# Shaping a nanobody against a YdhG-like domain from Occultella

This site on the YdhG-like domain-containing protein from Occultella poses a mixed chemical problem. Its strands expose leucine, alanine and methionine, a helix contributes a tyrosine, and the surrounding loops offer backbone groups, hydroxyls and charge. A binder has to cover the greasy parts while finding partners for any polar groups it shields from water.

Target sequence: MGGRVEDVTGGLDAPVREIVQRLRDLVAGTIPQVLEEPDPASGLIGYSFKPGTYTFLVAGIAPHTAHVNLMFARGAELADHDPGELLEGTGKRARHIRFVTATDVDRPGIQELLAEAARRTPRP

Starting nanobody: QLQLVESGGGLVQAGGSLRLSCTASGSAFSMGWFRQGPGKEREFVAVIFIELDFTYYVDSVKGRFTISRDNAKNTLYLQMNSLKSEDTAVYYCAAREADSRSYVYWGKGTRVTVSS

Predicted complex (target, then binder):
């Protein structure tokens, strides 16, 4: 039995929890085969095609006190698919999009980035 | 099988700094720091997802603590700056295997005491 989403989100203020829920719906709607993997020990929610490796990891939800980041494991590869310049970060691979309000989830381009991230991720 | 050994704890005045080290006997999927203050449950502090070079912190330490890793030495660090009395705790290094949903390898801990 893995962790539960409520174990990640239960301590969040309501506006942050709403952003998390909106992002969960968006990821599941965009990538229906993806596995949702709550990680209460680290406070994160992962999305992969097979748990436990970076090879199959697509994205993650990283809540903070007043905002939420949607992390893309292969975000550095997605720049050509990000005309809205939504992606932030300077790491070698990962990038993220910052969400401060629930309506930030409605910005154009997020769904296309998720779809492209999924397409670039190997299947087991 | 994976052995974790922490060091670097001690007594420090508020506003001071310490660097904790954790030497691992091998590699892990992710490694992190947890802490347990007096009379409190163990809580998450920071994690590094090693191959992503992705780090994540509990908000109460963000901007003050930095997690890092020396891959050549299999050593995890926690640089703790601007220490506060509420940072007083036993700090544990932890690691998990690639297909584990929980941290299964734990060090014995190193005590940090922040005096006012």
């Amino acid at each position: 039995m893995g962790g539960r989403v409520e174990d990640v989100t239960g301590g969040l203020d309501a506006p942050v929890r709403e952003i998390v829920q909106r992002l969960r719906d968006l990821v599941a709607g965009t990538i229906p085969q993806v596995l949702e993997e709550p990680d209460p020990a680290s406070g994160l929610i992962g999305y992969s095609f097979k748990p436990g490796t970076y090879t199959f990891l697509v994205a993650g939800i990283a809540p903070h006190t007043a905002h939420v980041n949607l992390m893309f494991a292969r975000g550095a590869e997605l720049a050509d698919h990000d005309p809205g310049e939504l992606l932030e970060g300077t790491g070698k691979r990962a990038r993220h999009i910052r969400f401060v309000t629930a309506t930030d989830v409605d910005r154009p381009g997020i769904q296309e980035l998720l779809a492209e991230a999924a397409r670039r991720t190997p299947r087991p | 099988q994976l052995q974790l050994v922490e060091s670097g704890g001690g007594l420090v005045q508020a506003g001071g700094s310490l660097r904790l080290s954790c030497t691992a006997s091998g590699s892990a999927f992710s490694m992190g720091w947890f802490r347990q203050g007096p009379g409190k449950e163990r809580e998450f502090v920071a994690v590094i997802f090693i191959e992503l070079d992705f780090t994540y912190y509990v908000d109460s330490v963000k901007g003050r603590f930095t997690i890092s890793r020396d891959n050549a030495k299999n050593t995890l660090y926690l640089q703790m700056n601007s220490l506060k009395s509420e940072d007083t705790a036993v700090y544990y290094c932890a690691a998990r295997e690639a297909d584990s949903r929980s941290y299964v390898y734990w060090g014995k801990g190193t005590r940090v005491t922040v005096s006012s």

Every structure here is modelled, and every statement about binding is a prediction drawn from those models, not a measurement. Each round mutates the reference, meaning the best design so far, and is compared with it. Numbering runs sequentially along each chain and follows no antibody scheme. Residues belong to the nanobody unless marked as the target's.

## The loops facing target A41 and Y54

Round 1 introduces R101V+Y103R, and predicted affinity decreases sharply. R101 only grazes the target, whereas V101 rests against target P51. Y103 lies against target A41 and hydrogen-bonds to target S42, but R103 finds no lasting partner, and R96 also loses its bond to target S42. These losses plausibly outweigh the new contact, though this round cannot separate the mutations.

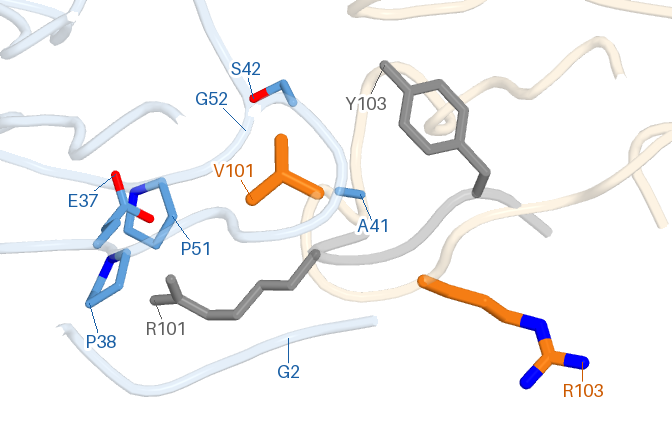
R101V+Y103R near target A41, S42, P51 and G52, with old side chains in gray, new ones in orange and target residues in blue. These views use one predicted model apiece and draw its polar contacts as dashes; only those that persist from model to model count as bonds in the text.

In round 2, F29L leaves predicted affinity about the same and is not kept. F29 covers target G52, T53 and Y54, with a backbone hydrogen bond to the last, while leucine reaches only target G52. The contacts do not explain why this costs so little.

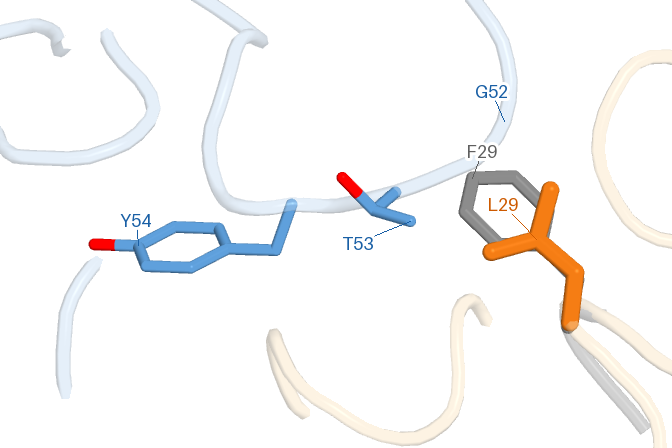
F29L beside target G52, T53 and Y54.

Round 3 tests E51D, which is expected to make little difference to affinity. The shorter acid still leans on target Y54 and adds a backbone hydrogen bond to target R93. Elsewhere, L52 and A98 gain packing while D59 loses some. An added hydrogen bond need not bring a net gain, and E51 stays.

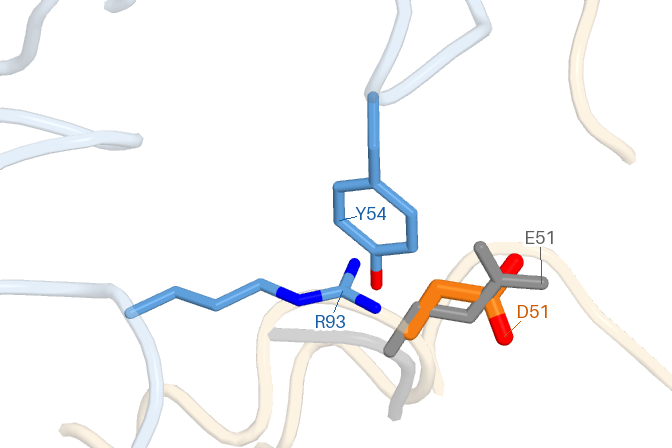
E51D beside target Y54 and R93.

R96K+Y103K, in round 4, is predicted to destabilize the complex severely. K96 preserves the salt bridge to target D39 but drops arginine's hydrogen bond to target S42, and K103 replaces none of the tyrosine's contacts. Conserving the charge pair is not enough here, although either mutation could be responsible.

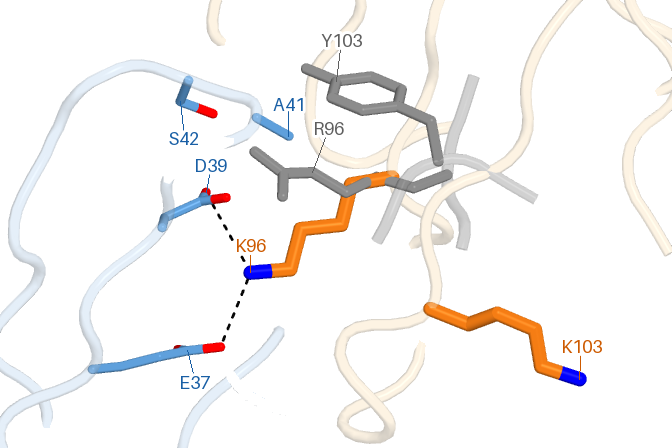
R96K+Y103K near target D39, A41 and S42.

## The strand surface around target L44 and the neighbouring loop

Round 5 makes Y56L, and the variant is expected to be a weaker binder. Y56 spreads across target S42, G43, L44, A62, P63 and H64 and hydrogen-bonds to the backbone of target P63. Leucine merely brushes this patch. It is hydrophobic too, so the likely deficit is the reach of the flat ring and its hydroxyl.

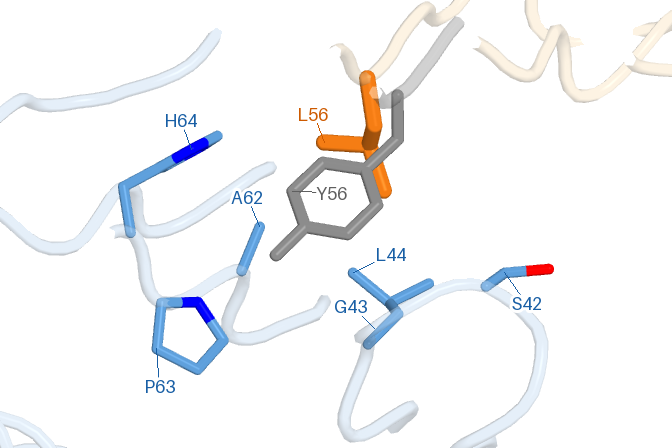
Y56L against target S42, G43, L44, A62, P63 and H64.

Round 6 takes Y103R alone, which is expected to reduce affinity greatly. With the tyrosine gone from target A41 and S42, the nanobody cannot be placed reliably, so no new contacts can be read. This mutation is sufficient for a large loss, which means round 1 says little against V101.

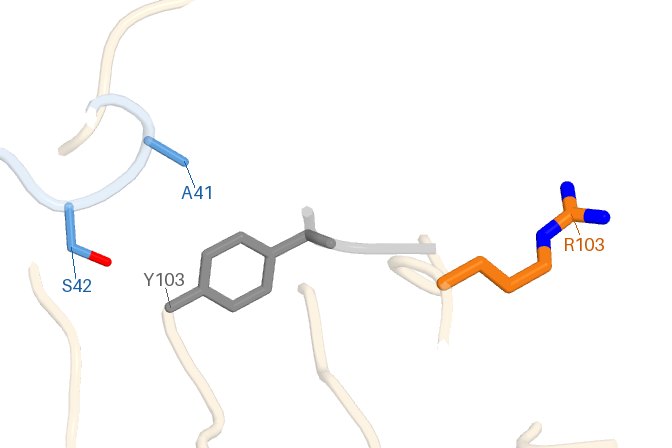
Y103R laid onto the reference pose, near target A41 and S42.

With S102G in round 7, predicted affinity increases. Neither serine nor glycine holds a steady contact with the target, so the contacts offer no explanation. An indirect effect on the shape of the nanobody's loop is possible. S102G enters the reference.

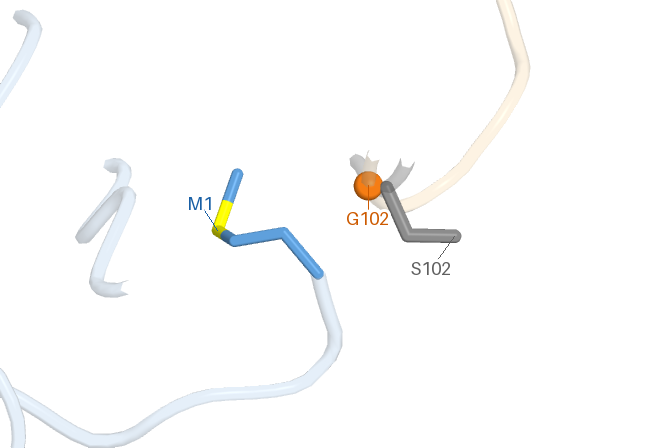
S102G shown with target M1.

Round 8 tries F49S, which is predicted to destabilize the complex strongly. F49 sits against target L44 and Y54, and the serine variant has no dependable binding arrangement. A small polar side chain probably leaves this hydrophobic surface poorly covered.

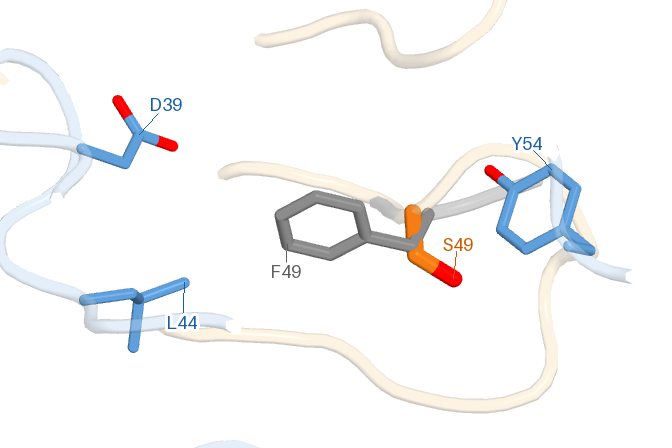
F49S laid onto the reference pose, near target D39, L44 and Y54.

## The patch around target M71 and the loop at target G52

Round 9 combines L52I+A98V, and the pair is expected to enhance affinity. L52 contacts target Y54, L57 and A73. Isoleucine, which branches closer to the backbone, gives up target L57 but adds target M71, R93 and A94. V98 touches target G52 more lightly than alanine does, while neighbouring D99 gains a backbone-to-backbone hydrogen bond with that glycine.

Better fit at position 52 and the new bond are both plausible causes, and neither mutation is isolated. The gain comes even though F49 leaves target Y54 and Y103 leaves target A41 and S42, so those tyrosine contacts may not fully explain the earlier losses at position 103. Both mutations are carried forward.

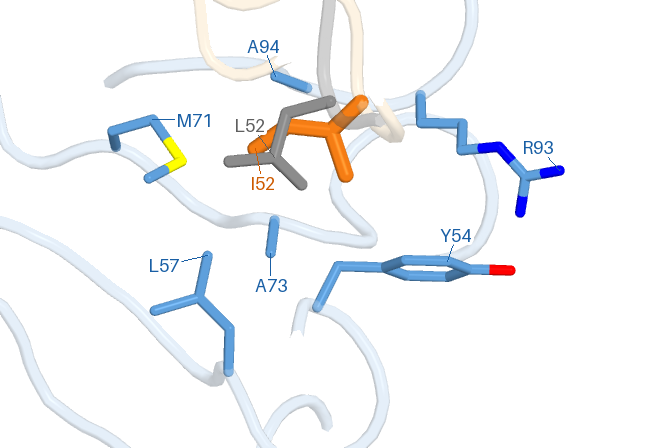
L52I among target Y54, L57, M71, A73, R93 and A94.

In round 10, F29S+F49L makes predicted affinity decrease steeply. F29 spans target G52, T53 and Y54, but serine retains only the last. L49 meets target Y54 instead of target L44, and D99 loses its backbone bond. Shrinking both rings probably loosens the packing, though the share of each is unknown.

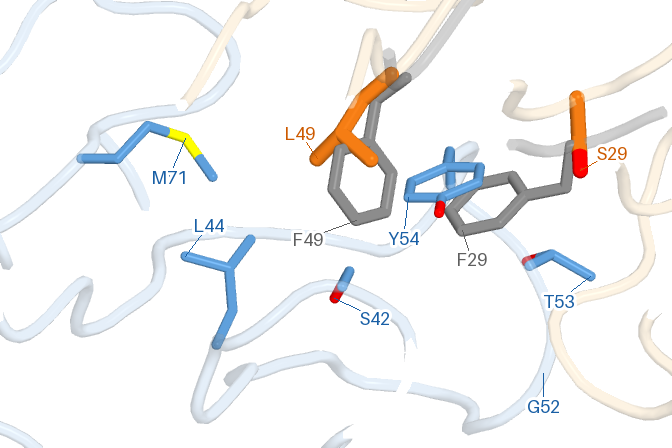
F29S+F49L near target L44, G52, T53 and Y54.

Round 11 brings G102M, and predicted affinity holds roughly level. Glycine just skims target M1, while methionine settles against target G52 with no evident benefit. The position evidently has room for a long side chain, which argues against a strict need for glycine's flexibility. The reference keeps G102.

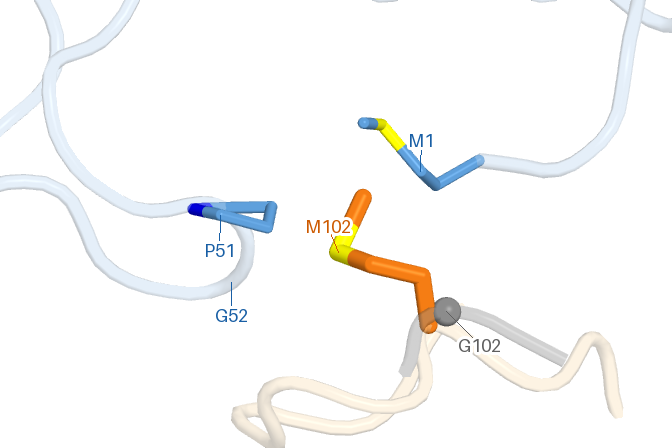
G102M near target M1, P51 and G52.

## Backbone partners at target P63 and G52

The round 12 variant, Y56G+D99E, is expected to be a much weaker binder. In the reference, Y56 covers target L44, A62, P63 and H64, and D99 bonds to target G52. The variant's placement is too uncertain to interpret. Since glutamate could in principle make the same backbone bond, losing the ring is the likelier cause, in line with round 5.

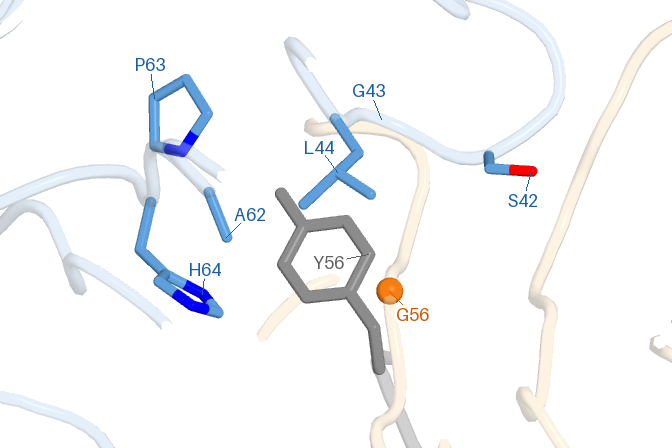
Y56G beside target L44, A62, P63 and H64.

Round 13 applies I52L+D99T+G102Q, which is expected to reduce affinity. Leucine regains target L57 at the expense of target M71, R93 and A94. T99 lacks the backbone bond to target G52, and Q102 has no stable partner. Some earlier contacts return, including R96 with target S42 and Y103 with target A41, but apparently do not compensate. The pattern largely reverses round 9, again without singling out a mutation.

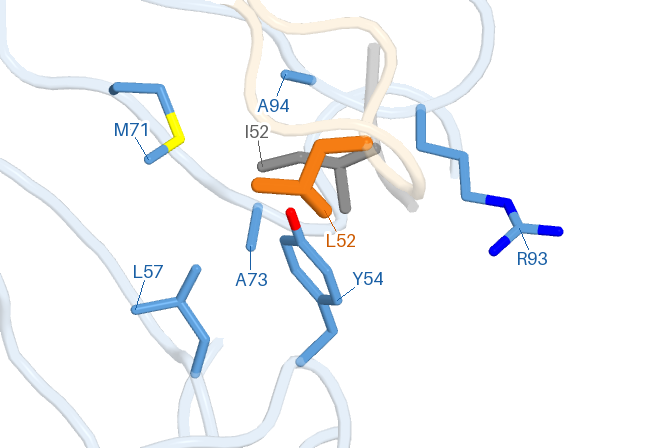
I52L among target Y54, L57, M71, A73, R93 and A94.

## From target P51 back to the strands

R101V+G102N+V104L, in round 14, is predicted to stabilize the complex. R101 has no steady partner, whereas V101 nestles against target P51 and G52. N102 only grazes target M1, as glycine does, and L104 comes into light contact with target A41. A compact hydrocarbon suits a proline ring, making valine a plausible contributor, but the credit belongs to the set. All three join the reference.

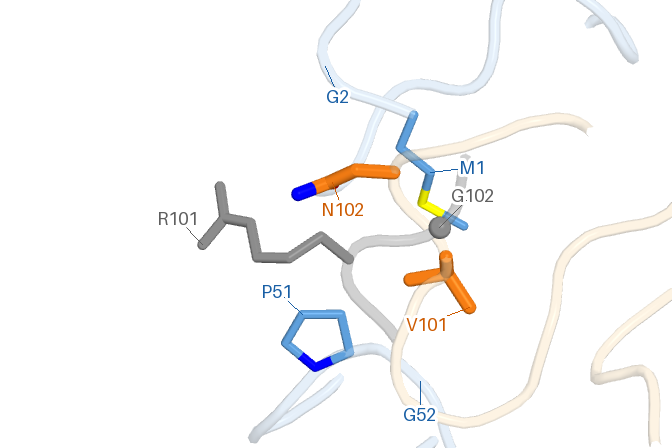
R101V+G102N near target M1, G2, P51 and G52.

Round 15 introduces V47N+V101Q, and predicted affinity decreases by a wide margin. V47 lies at the fringe of target S42 and L44, and V101 covers target P51 and G52. With amides in both places, no reliable complex emerges. Polar groups may be costly to bury here, or N47 may disturb the nanobody's own framework.

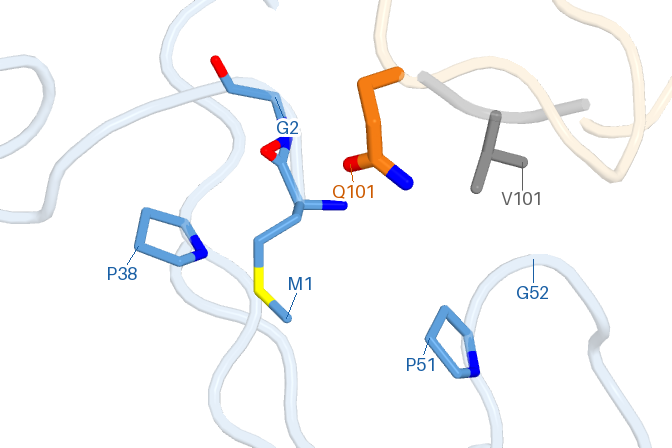
V101Q near target P38, P51 and G52.

In round 16, F49L+I52L+R96S is expected to give a far weaker binder. The mutations alter the ring on target L44, the branched side chain by target M71, and the arginine that pairs with target D39 and lies against target M1. The variant cannot be positioned with confidence. Serine cannot form the salt bridge, but all three changes may contribute.

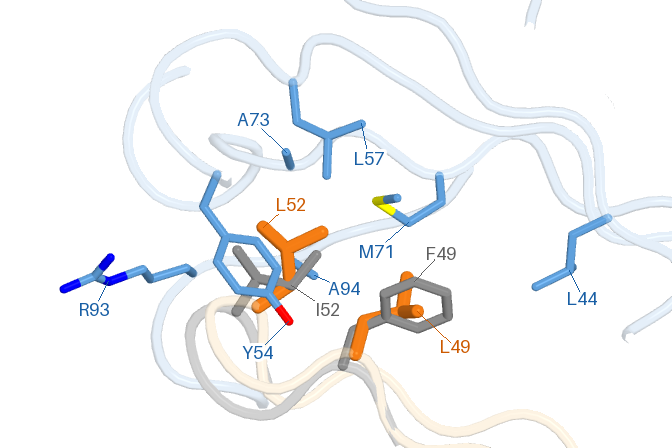
I52L+F49L laid onto the reference pose, near target L44, Y54, M71 and A73.

## The assembled interface

The best design overall is the reference from round 14. It differs from the start by L52I+A98V+R101V+S102N+V104L and is expected to be a much stronger binder, with a confidently modelled interface.

Final nanobody: QLQLVESGGGLVQAGGSLRLSCTASGSAFSMGWFRQGPGKEREFVAVIFIEIDFTYYVDSVKGRFTISRDNAKNTLYLQMNSLKSEDTAVYYCAAREVDSVNYLYWGKGTRVTVSS

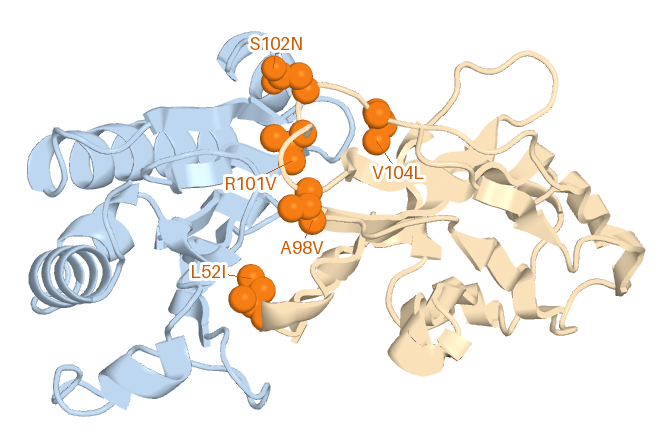
The whole final complex, with the target in pale blue, the nanobody in pale orange and side chains that differ from the start as orange spheres.

The predictions favor aromatic cover over the strands: F49 on target L44, and Y56 across target L44, A62, P63 and H64, with a hydrogen bond to the backbone. They also favor designs with compact, branched hydrophobes, namely I52 by target Y54, M71 and A73, and V101 on target P51 and G52, although both arrive alongside other mutations. F29 covers target G52 through Y54, and leucine is tolerated in its place in the starting design.

Around this packing, the favored design pairs R96 with target D39 and E51 with target R93, while D59 hydrogen-bonds to target H64 and T65 and the backbone of D99 meets that of target G52. Position 51 accepts either acid, and position 102 accommodates quite different side chains.

The clearest things to avoid, by these predictions, are a small polar residue at 49, loss of the tyrosine at 56, and a positive charge in place of Y103, even though that tyrosine makes no steady contact in the final model. Serine at 29, amides at 47 and 101, and replacements for R96 also merit caution, but their predicted losses appear only in combination with other mutations.